Recognition of a DUF1292 domain-containing protein by an antibody Fv

The target is a DUF1292 domain-containing protein from Ezakiella: MPESLAVFNESGEATNYLVQARFDLNGQEYIAISSAEDLSDELLFLRVEIDGSGNTIYTEPFPMETRKLEEKYKSIKKLLN

The starting design is an antibody Fv: VH: EVQLVESGGGLVQPGGSLRLSCAASEFTLSKYYMSWVRQAPGKGLEWVSVIYQLGRTFYADSVKGRFTISRDNSKNTLYLQMNSLRAEDTGVYYCARGEGSAFDYWGQGTLVTVSS VL: DIQMTQSPSSLSASVGDRVTITCQASQDIEDYHNWYQQKPGKAPKLLIFDGDNLATGVPSRFSASGSGTDFTFTISSLQPEDIATYYCHQDYRSKSTFGQGTRLEIK

Modelled complex:
Amino acid sequence: MPESLAVFNESGEATNYLVQARFDLNGQEYIAISSAEDLSDELLFLRVEIDGSGNTIYTEPFPMETRKLEEKYKSIKKLLN
Amino acid sequence: EVQLVESGGGLVQPGGSLRLSCAASEFTLSKYYMSWVRQAPGKGLEWVSVIYQLGRTFYADSVKGRFTISRDNSKNTLYLQMNSLRAEDTGVYYCARGEGSAFDYWGQGTLVTVSS
Amino acid sequence: DIQMTQSPSSLSASVGDRVTITCQASQDIEDYHNWYQQKPGKAPKLLIFDGDNLATGVPSRFSASGSGTDFTFTISSLQPEDIATYYCHQDYRSKSTFGQGTRLEIK
Repeated sequence: MPESLAVFNESGEATNYLVQARFDLNGQEYIAISSAEDLSDELLFLRVEIDGSGNTIYTEPFPMETRKLEEKYKSIKKLLN
Repeated sequence: EVQLVESGGGLVQPGGSLRLSCAASEFTLSKYYMSWVRQAPGKGLEWVSVIYQLGRTFYADSVKGRFTISRDNSKNTLYLQMNSLRAEDTGVYYCARGEGSAFDYWGQGTLVTVSS
Repeated sequence: DIQMTQSPSSLSASVGDRVTITCQASQDIEDYHNWYQQKPGKAPKLLIFDGDNLATGVPSRFSASGSGTDFTFTISSLQPEDIATYYCHQDYRSKSTFGQGTRLEIK
């Protein structure tokens, strides 16, 4: 079963996602996640970062990262099949 | 078809406030980064603000501290709270959906007029 | 912040002409530049994204090129329906900016 992850928004509301992949691109760790309710929904990519207290946090990638992340995910998807 | 419909524009005096709404249909608003872009009469496009999928926000320097972008995911609606309005804020305000590094869908715009 | 400087501000051309509009970014944005068409009283419409990719339904007479800081938008054979204002755009990092626009008229 895919790993489940709760991600909090700006209002403190949690949304549960399924982690579809964890990977590295150019020294930065990312995750690809999808809605737990509808797996056909678009993937969301997040940067995995460590805050000043040593906690793992997730941040939105910049628009310039998106194309590269989609390409990386497609190659990972092929390896998992 | 994806649609974005802005509302809430109108005439307001300098120093006043307005809240703009952008209702989204045929897509889940919180899965995309969403922006406000404005256009003064006879002028070019000026980006105003963005809210990212997890709620991180950024603002143009010209509106920082006066405008607040927000959303209500249960209503699939984007907002722009505009405070301390100035004459130079007059224009048509568009909401736009971000895809990659571009804005692929735009609303029709709502007019804000700041005048005495 | 990344500034986009677009030229010319306006231009007139005849049907069938090749039209070229340029845009310069204040910082290297790779090929992440976009172009929009706006007709009077209408919202902008995405024509070209991420350098040279045509948006769905956009005629092939529209193209763009360039990487780094210098970008070019071209209409290979101007048509009467191409009367509009054109904007270059970047959304490379967290803040977006547009060029000041080029108003295109038919002679």

Binder residues carry H: or L: for the heavy or light chain, target residues have no prefix, and numbering is sequential along each chain. All structures and effects on binding here come from prediction, and are presumably fair estimates, but none has been measured.

The starting design straddles the target's Glu60–Phe62 loop and the helix that follows. In CDR-H2, H:Leu54 rests on Glu60 and the strand residues Val7, Leu44 and Leu46. H:Tyr33 and H:Tyr52 meet Pro63 at the start of the helix. The light chain covers Phe62 and Met64, and forms salt bridges to Arg67 and Lys68. Each trial is compared with the working design, the best so far.

Trial 1. Together, H:p.Lys31Arg, L:p.Asp31Glu and L:p.Asp91Gly are expected to enhance affinity. In CDR-H1, H:Lys31 only grazes Ser35, whereas arginine packs against Ser35 and Glu42 and hydrogen-bonds to the Glu42 backbone, a good fit for an acidic loop. L:Glu31 loses the aspartate's salt bridge to Arg67, and L:Gly91 brushes Met64 as well as Pro63. Nearby, H:Arg56 gains contact with Glu60 and L:Phe49 with Arg67. No mutation can be credited alone, and all three enter the working design.

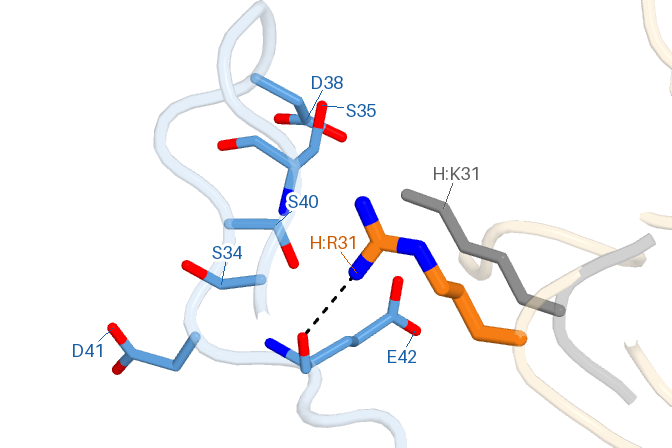
H:p.Lys31Arg near Ser35 and Glu42, with the old side chain gray, the new one orange and target residues blue. Dashes in these pictures mark polar contacts in a single prediction; some don't hold up in repeat predictions, and the text doesn't count them.

Trial 2. The combination of H:p.Thr28Ser, H:p.Leu54Phe and L:p.Ser94Pro is expected to reduce affinity sharply. Before the change, H:Thr28 hydrogen-bonds to Glu42, L:Ser94 skims Phe62, and H:Leu54 packs on Val7, Leu46 and Glu60 while its backbone bonds to Glu10 and Glu60. The variant cannot be placed reliably. A phenyl ring may crowd the leucine's site, or proline may distort CDR-L3.

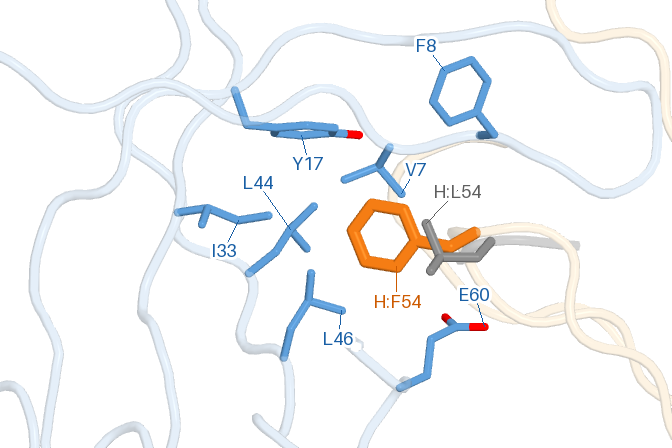
H:p.Leu54Phe among Val7, Leu44, Leu46 and Glu60.

Trial 3. With H:p.Arg56Ala, L:p.Phe49Arg and L:p.Tyr92Phe, affinity is expected to fall greatly. Alanine removes a positive side chain lying against Glu10 and Glu60. Arginine at framework position L:49 puts a like charge where phenylalanine meets Arg67, and L:Tyr92, on Met64, loses its hydroxyl. No dependable complex emerges. The charge changes are plausible causes, but neither is isolated.

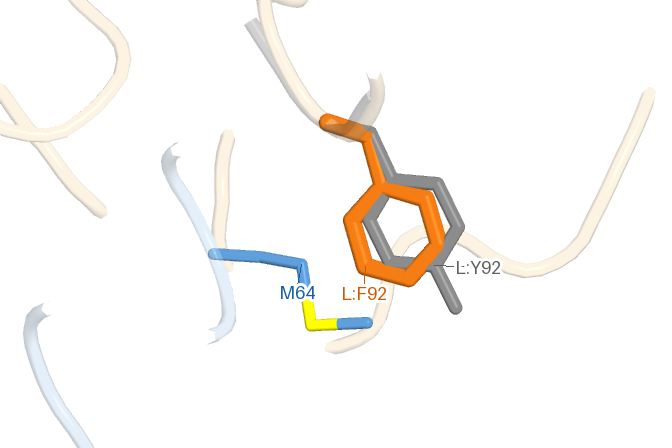
L:p.Tyr92Phe beside Met64.

Trial 4. On its own, H:p.Leu54Asn is expected to reduce affinity severely. Asparagine is near leucine in size, but brings a polar amide to the greasy surface of Val7 and Leu46. The binding mode becomes uncertain, perhaps because burying that amide costs more than it returns.

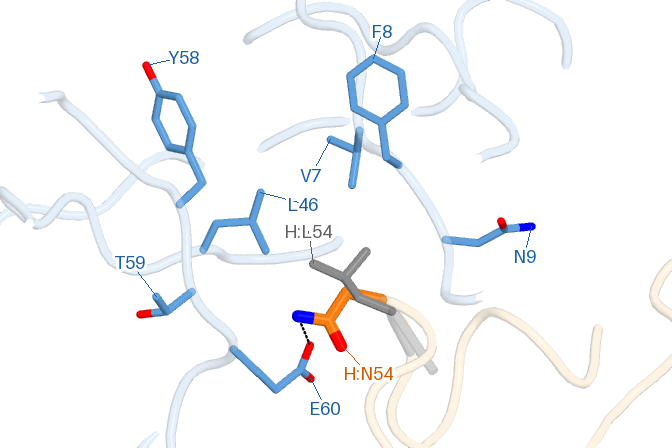
H:p.Leu54Asn near Val7, Leu46 and Glu60.

Trial 5. H:p.Tyr52Asn is expected to cause a large reduction in affinity. This CDR-H2 tyrosine spans Glu60 and Pro63, and aromatic faces pair well with proline rings. The short amide probably cannot cover the same area, and the model finds no convincing placement.

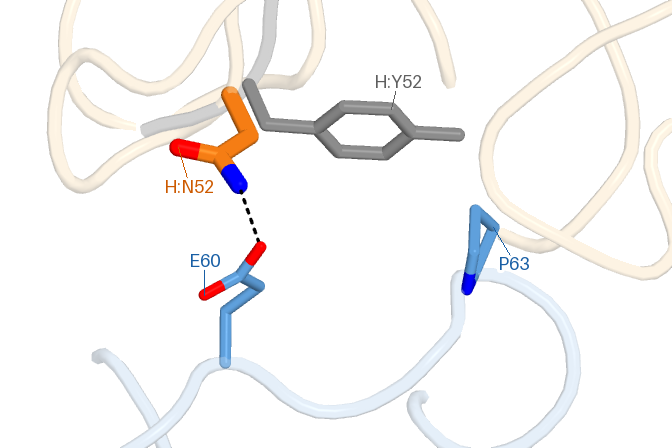
H:p.Tyr52Asn beside Glu60 and Pro63.

Trial 6. Introducing H:p.Thr28Leu, H:p.Tyr52Leu and H:p.Ser101Phe is expected to reduce affinity greatly. The set removes the threonine hydroxyl that bonds to Glu42, takes the ring off Glu60 and Pro63, and adds bulk in CDR-H3 where serine just reaches Pro63. The complex is left unresolved. The result agrees with a need for a ring at H:52, though either other mutation could contribute.

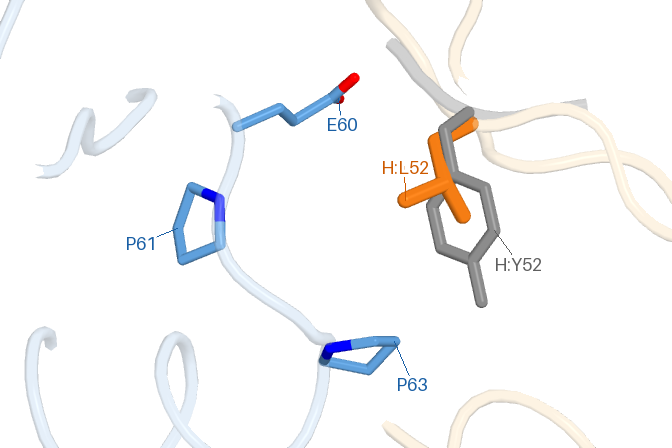
H:p.Tyr52Leu near Glu60, Pro61 and Pro63.

Trial 7. For H:p.Leu54Ser, a steep reduction in affinity is expected. Serine keeps the backbone groups that bond to Glu10 and Glu60, but has little carbon to lay against Val7 and Leu46. No reliable arrangement appears, suggesting that those bonds need side-chain support.

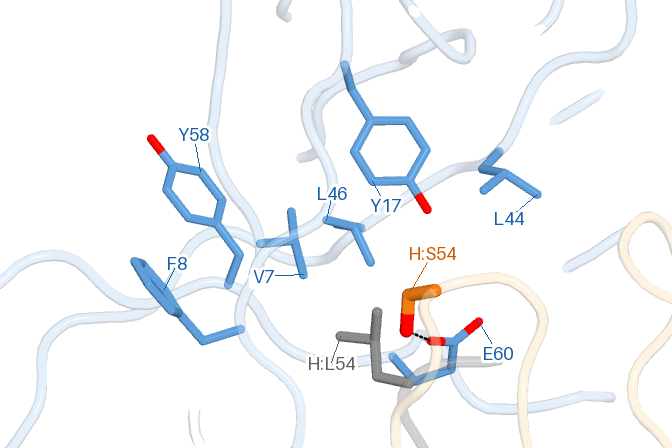
H:p.Leu54Ser near Val7, Leu44, Leu46 and Glu60.

Trial 8. H:p.Gly100Met, L:p.Asp50Trp and L:p.Arg93Val are jointly expected to reduce affinity by a wide margin. H:Gly100 lies just off Pro63 and Thr66, where methionine may lack room. Tryptophan cannot reproduce the salt bridge from L:Asp50 to Arg67, and valine shortens the side chain resting on Phe62. With no trustworthy structure for the variant, the causes cannot be separated.

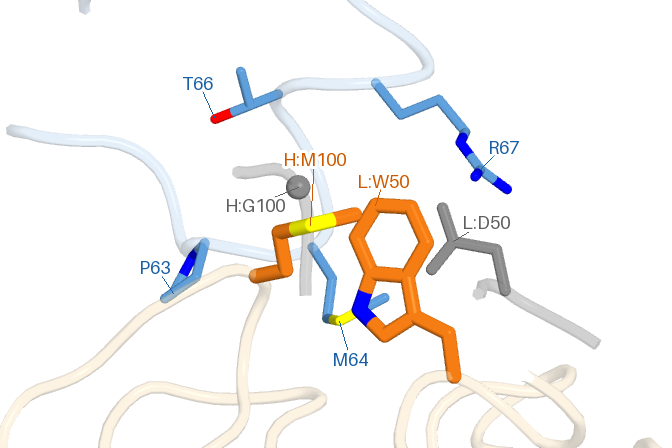
L:p.Asp50Trp and H:p.Gly100Met near Pro63, Met64, Thr66 and Arg67.

Trial 9. L:p.Tyr32Arg is expected to reduce affinity drastically. The CDR-L1 tyrosine packs on Met64, a favorable pairing of an aromatic ring with a sulfur-bearing side chain. Arginine gives up the ring and brings positive charge toward Arg67 and Lys68. Either could explain why the model no longer settles on a complex.

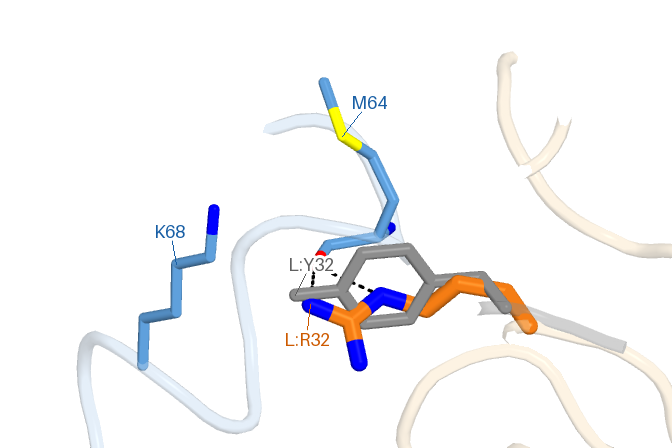
L:p.Tyr32Arg beside Met64 and Lys68.

Trial 10. Combined, H:p.Tyr33Glu, H:p.Tyr52Trp and H:p.Leu54Lys are expected to leave affinity about the same. H:Glu33 still touches Pro63 but sits near the like charge of Glu60. H:Trp52 keeps the tyrosine's contacts and adds Phe62. H:Lys54 loses Val7, Leu46 and the backbone bond to Glu10, yet retains its packing and backbone bond with Glu60; its carbon stem and positive tip may suit this acidic neighborhood. Elsewhere, L:Glu31 gains a salt bridge to Lys68. Gains may be masking losses, and the set is not kept.

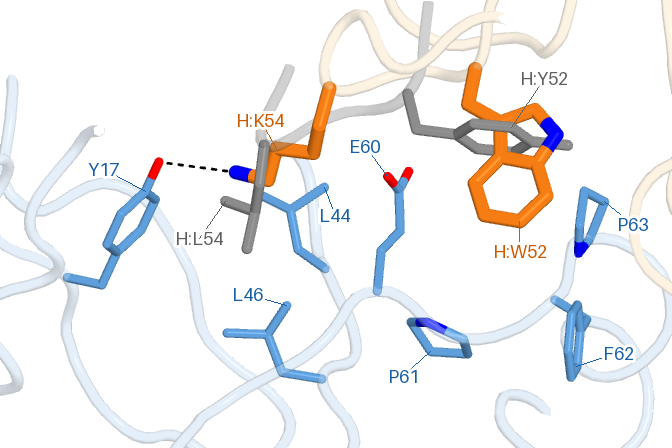
H:p.Leu54Lys and H:p.Tyr52Trp near Leu46, Glu60, Phe62 and Pro63.

Trial 11. Little change in affinity is expected from L:p.Tyr92Ile. Like tyrosine, isoleucine packs on Met64 and keeps the hydrogen bond between their backbones. This CDR-L3 position apparently needs neither a ring nor a hydroxyl. The working design retains tyrosine.

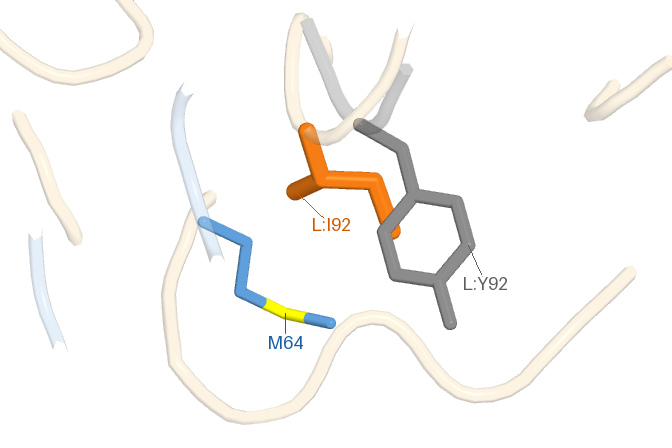
L:p.Tyr92Ile beside Met64.

Trial 12. L:p.Arg93Met is expected to have no appreciable effect on affinity. Both side chains lie against Phe62, suggesting that the arginine serves through its long stem rather than its charge. Methionine is not adopted.

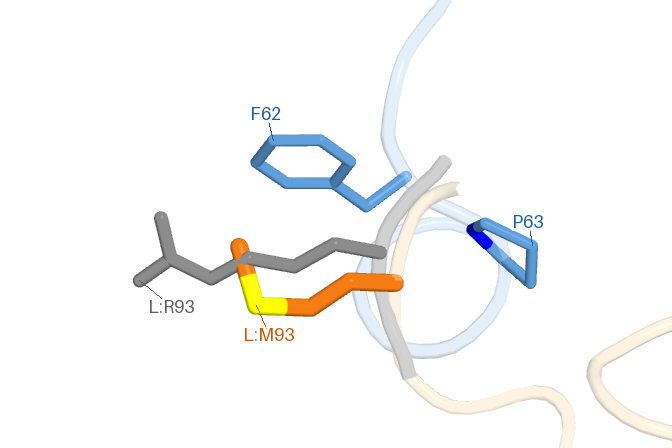
L:p.Arg93Met near Phe62 and Pro63.

Trial 13. H:p.Leu54Glu is expected to reduce affinity heavily. It puts a carboxylate where leucine touches Val7, Leu46 and Glu60, with Glu10 close by, and the variant cannot be positioned with confidence. Burial of a charge and repulsion from the glutamates are likely reasons. Repulsion would also help explain why lysine, albeit with other mutations, is tolerated.

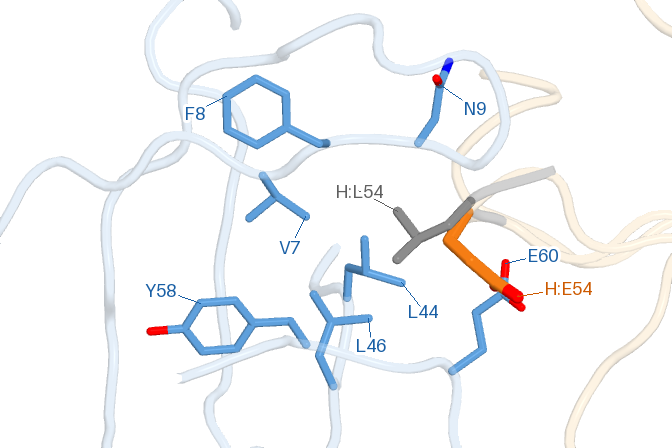
H:p.Leu54Glu, overlaid on the working design's pose, near Val7, Leu44, Leu46 and Glu60.

Trial 14. L:p.Asp50Ser is expected to reduce affinity. The CDR-L2 aspartate packs against Arg67 and forms a salt bridge with it, whereas serine scarcely reaches it. L:Phe49 also loses contact with Arg67. Leaving this charged helix residue without a good partner probably accounts for the decline, and aspartate stays.

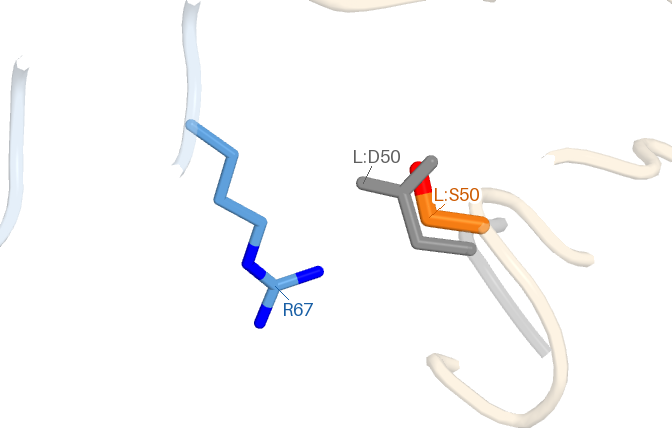
L:p.Asp50Ser beside Arg67.

Trial 15. With L:p.Asn53Thr, affinity is expected to remain roughly level. Asparagine only brushes Arg67, while threonine hydrogen-bonds to it. However, Arg67 loses its salt bridge to L:Asp50 and its contact with L:Phe49. The arginine seems merely to exchange partners, and the mutation is set aside.

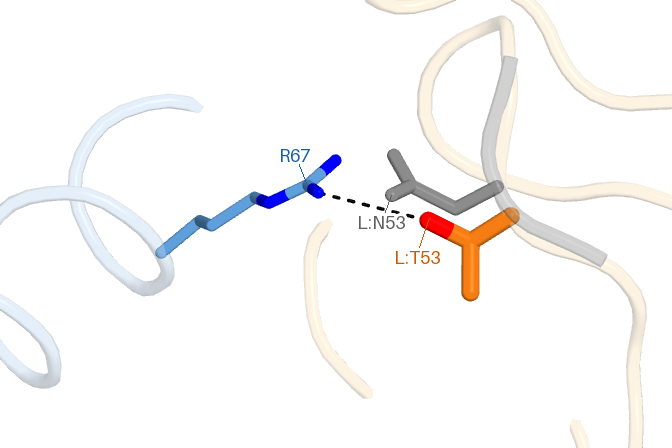
L:p.Asn53Thr beside Arg67.

Trial 16. H:p.Leu29Phe is expected to enhance affinity. Neither residue touches the target consistently, so the contacts do not explain the gain. This position usually points into the antibody's core, where phenylalanine might steady CDR-H1. The mutation joins the working design.

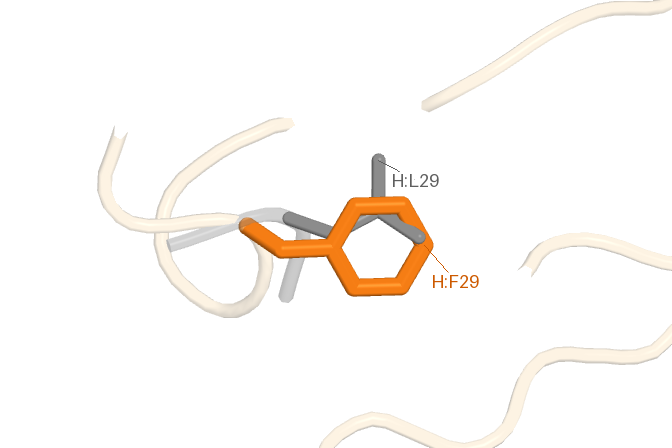
H:p.Leu29Phe, with no target residue near enough to be drawn.

Trial 17. A large reduction in affinity is expected from L:p.Arg93Gly. Glycine removes the whole side chain lying on Phe62 and may loosen CDR-L3, and the predicted complex becomes unreliable. Since methionine is tolerated, lost packing or loop order is a likelier cause than lost charge.

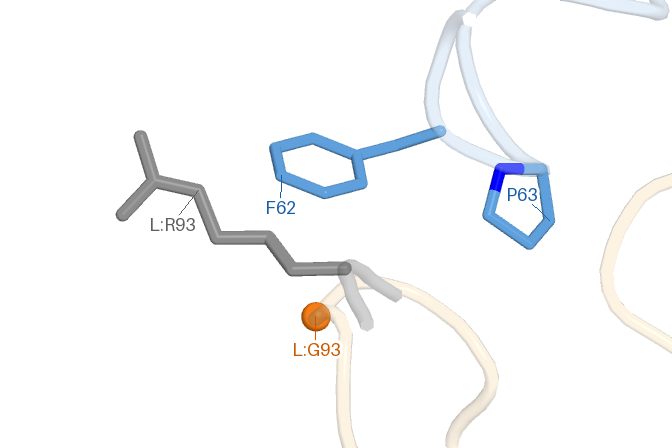
L:p.Arg93Gly near Phe62 and Pro63.

Trial 18. H:p.Gly98Leu is expected to enhance affinity greatly. Glycine makes no lasting contact, whereas leucine packs on Pro63 from CDR-H3, probably filling a gap beside the nonpolar ring. H:Tyr33 gains contact with Thr66 and a hydrogen bond to the Pro61 backbone, and H:Gln53 bonds to the Leu43 backbone. Meanwhile H:Leu54 leaves Val7 and Leu46, and L:Tyr92 loses its backbone bond to Met64, so the benefit may involve a reseating of the interface. The mutation is kept.

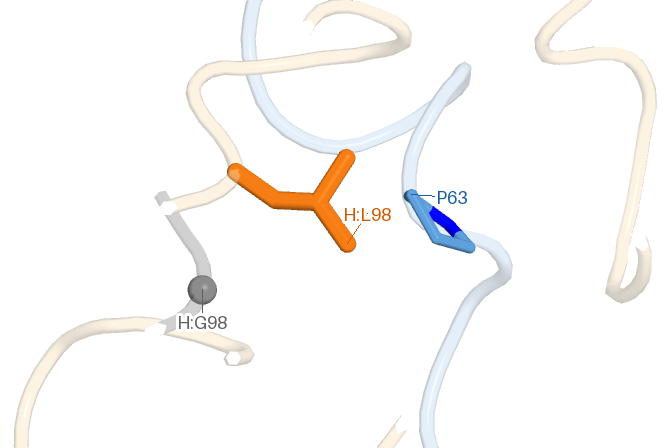
H:p.Gly98Leu beside Pro63.

The best design overall carries H:p.Leu29Phe, H:p.Lys31Arg, H:p.Gly98Leu, L:p.Asp31Glu and L:p.Asp91Gly. Its interface is modelled with confidence, and its predicted affinity is far higher than that of the starting design: VH: EVQLVESGGGLVQPGGSLRLSCAASEFTFSRYYMSWVRQAPGKGLEWVSVIYQLGRTFYADSVKGRFTISRDNSKNTLYLQMNSLRAEDTGVYYCARLEGSAFDYWGQGTLVTVSS VL: DIQMTQSPSSLSASVGDRVTITCQASQDIEEYHNWYQQKPGKAPKLLIFDGDNLATGVPSRFSASGSGTDFTFTISSLQPEDIATYYCHQGYRSKSTFGQGTRLEIK

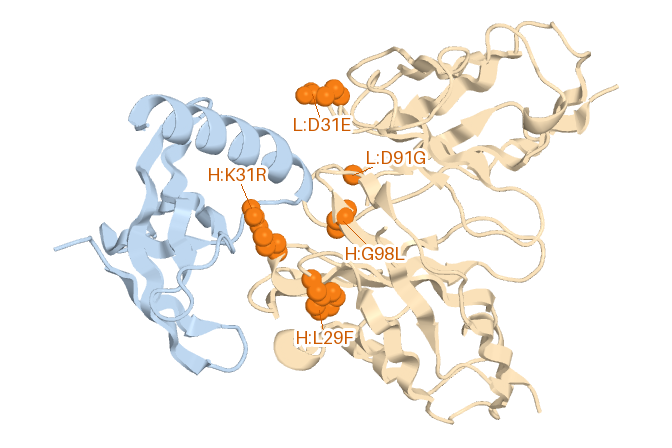
The final complex, with the target pale blue, the binder pale orange and side chains that differ from the start as orange spheres.

The predictions favor a binder that closely covers Phe62, Pro63 and Met64. Around Pro63, that means leucine at H:98 and an aromatic ring at H:52, alongside H:Tyr33. Met64 is served by tyrosine at L:32 and by tyrosine or isoleucine at L:92, and Phe62 by a long side chain, arginine or methionine, at L:93. Leucine is the best-supported choice at H:54, where it finally rests on Leu44 and Glu60; lysine is tolerated in the one combination tried. Away from the interface, phenylalanine is preferred at H:29.

Around this center, the favored design matches the target's charges. L:Asp50 pairs with Arg67 and L:Glu31 with Lys68, while H:Arg31 meets Glu42 and Glu70 and H:Arg56 meets Glu10, though only L:Asp50 is tested singly. The predictions argue against short polar or acidic residues at H:54, asparagine at H:52, arginine at L:32, glycine at L:93, and leaving Arg67 without a polar partner.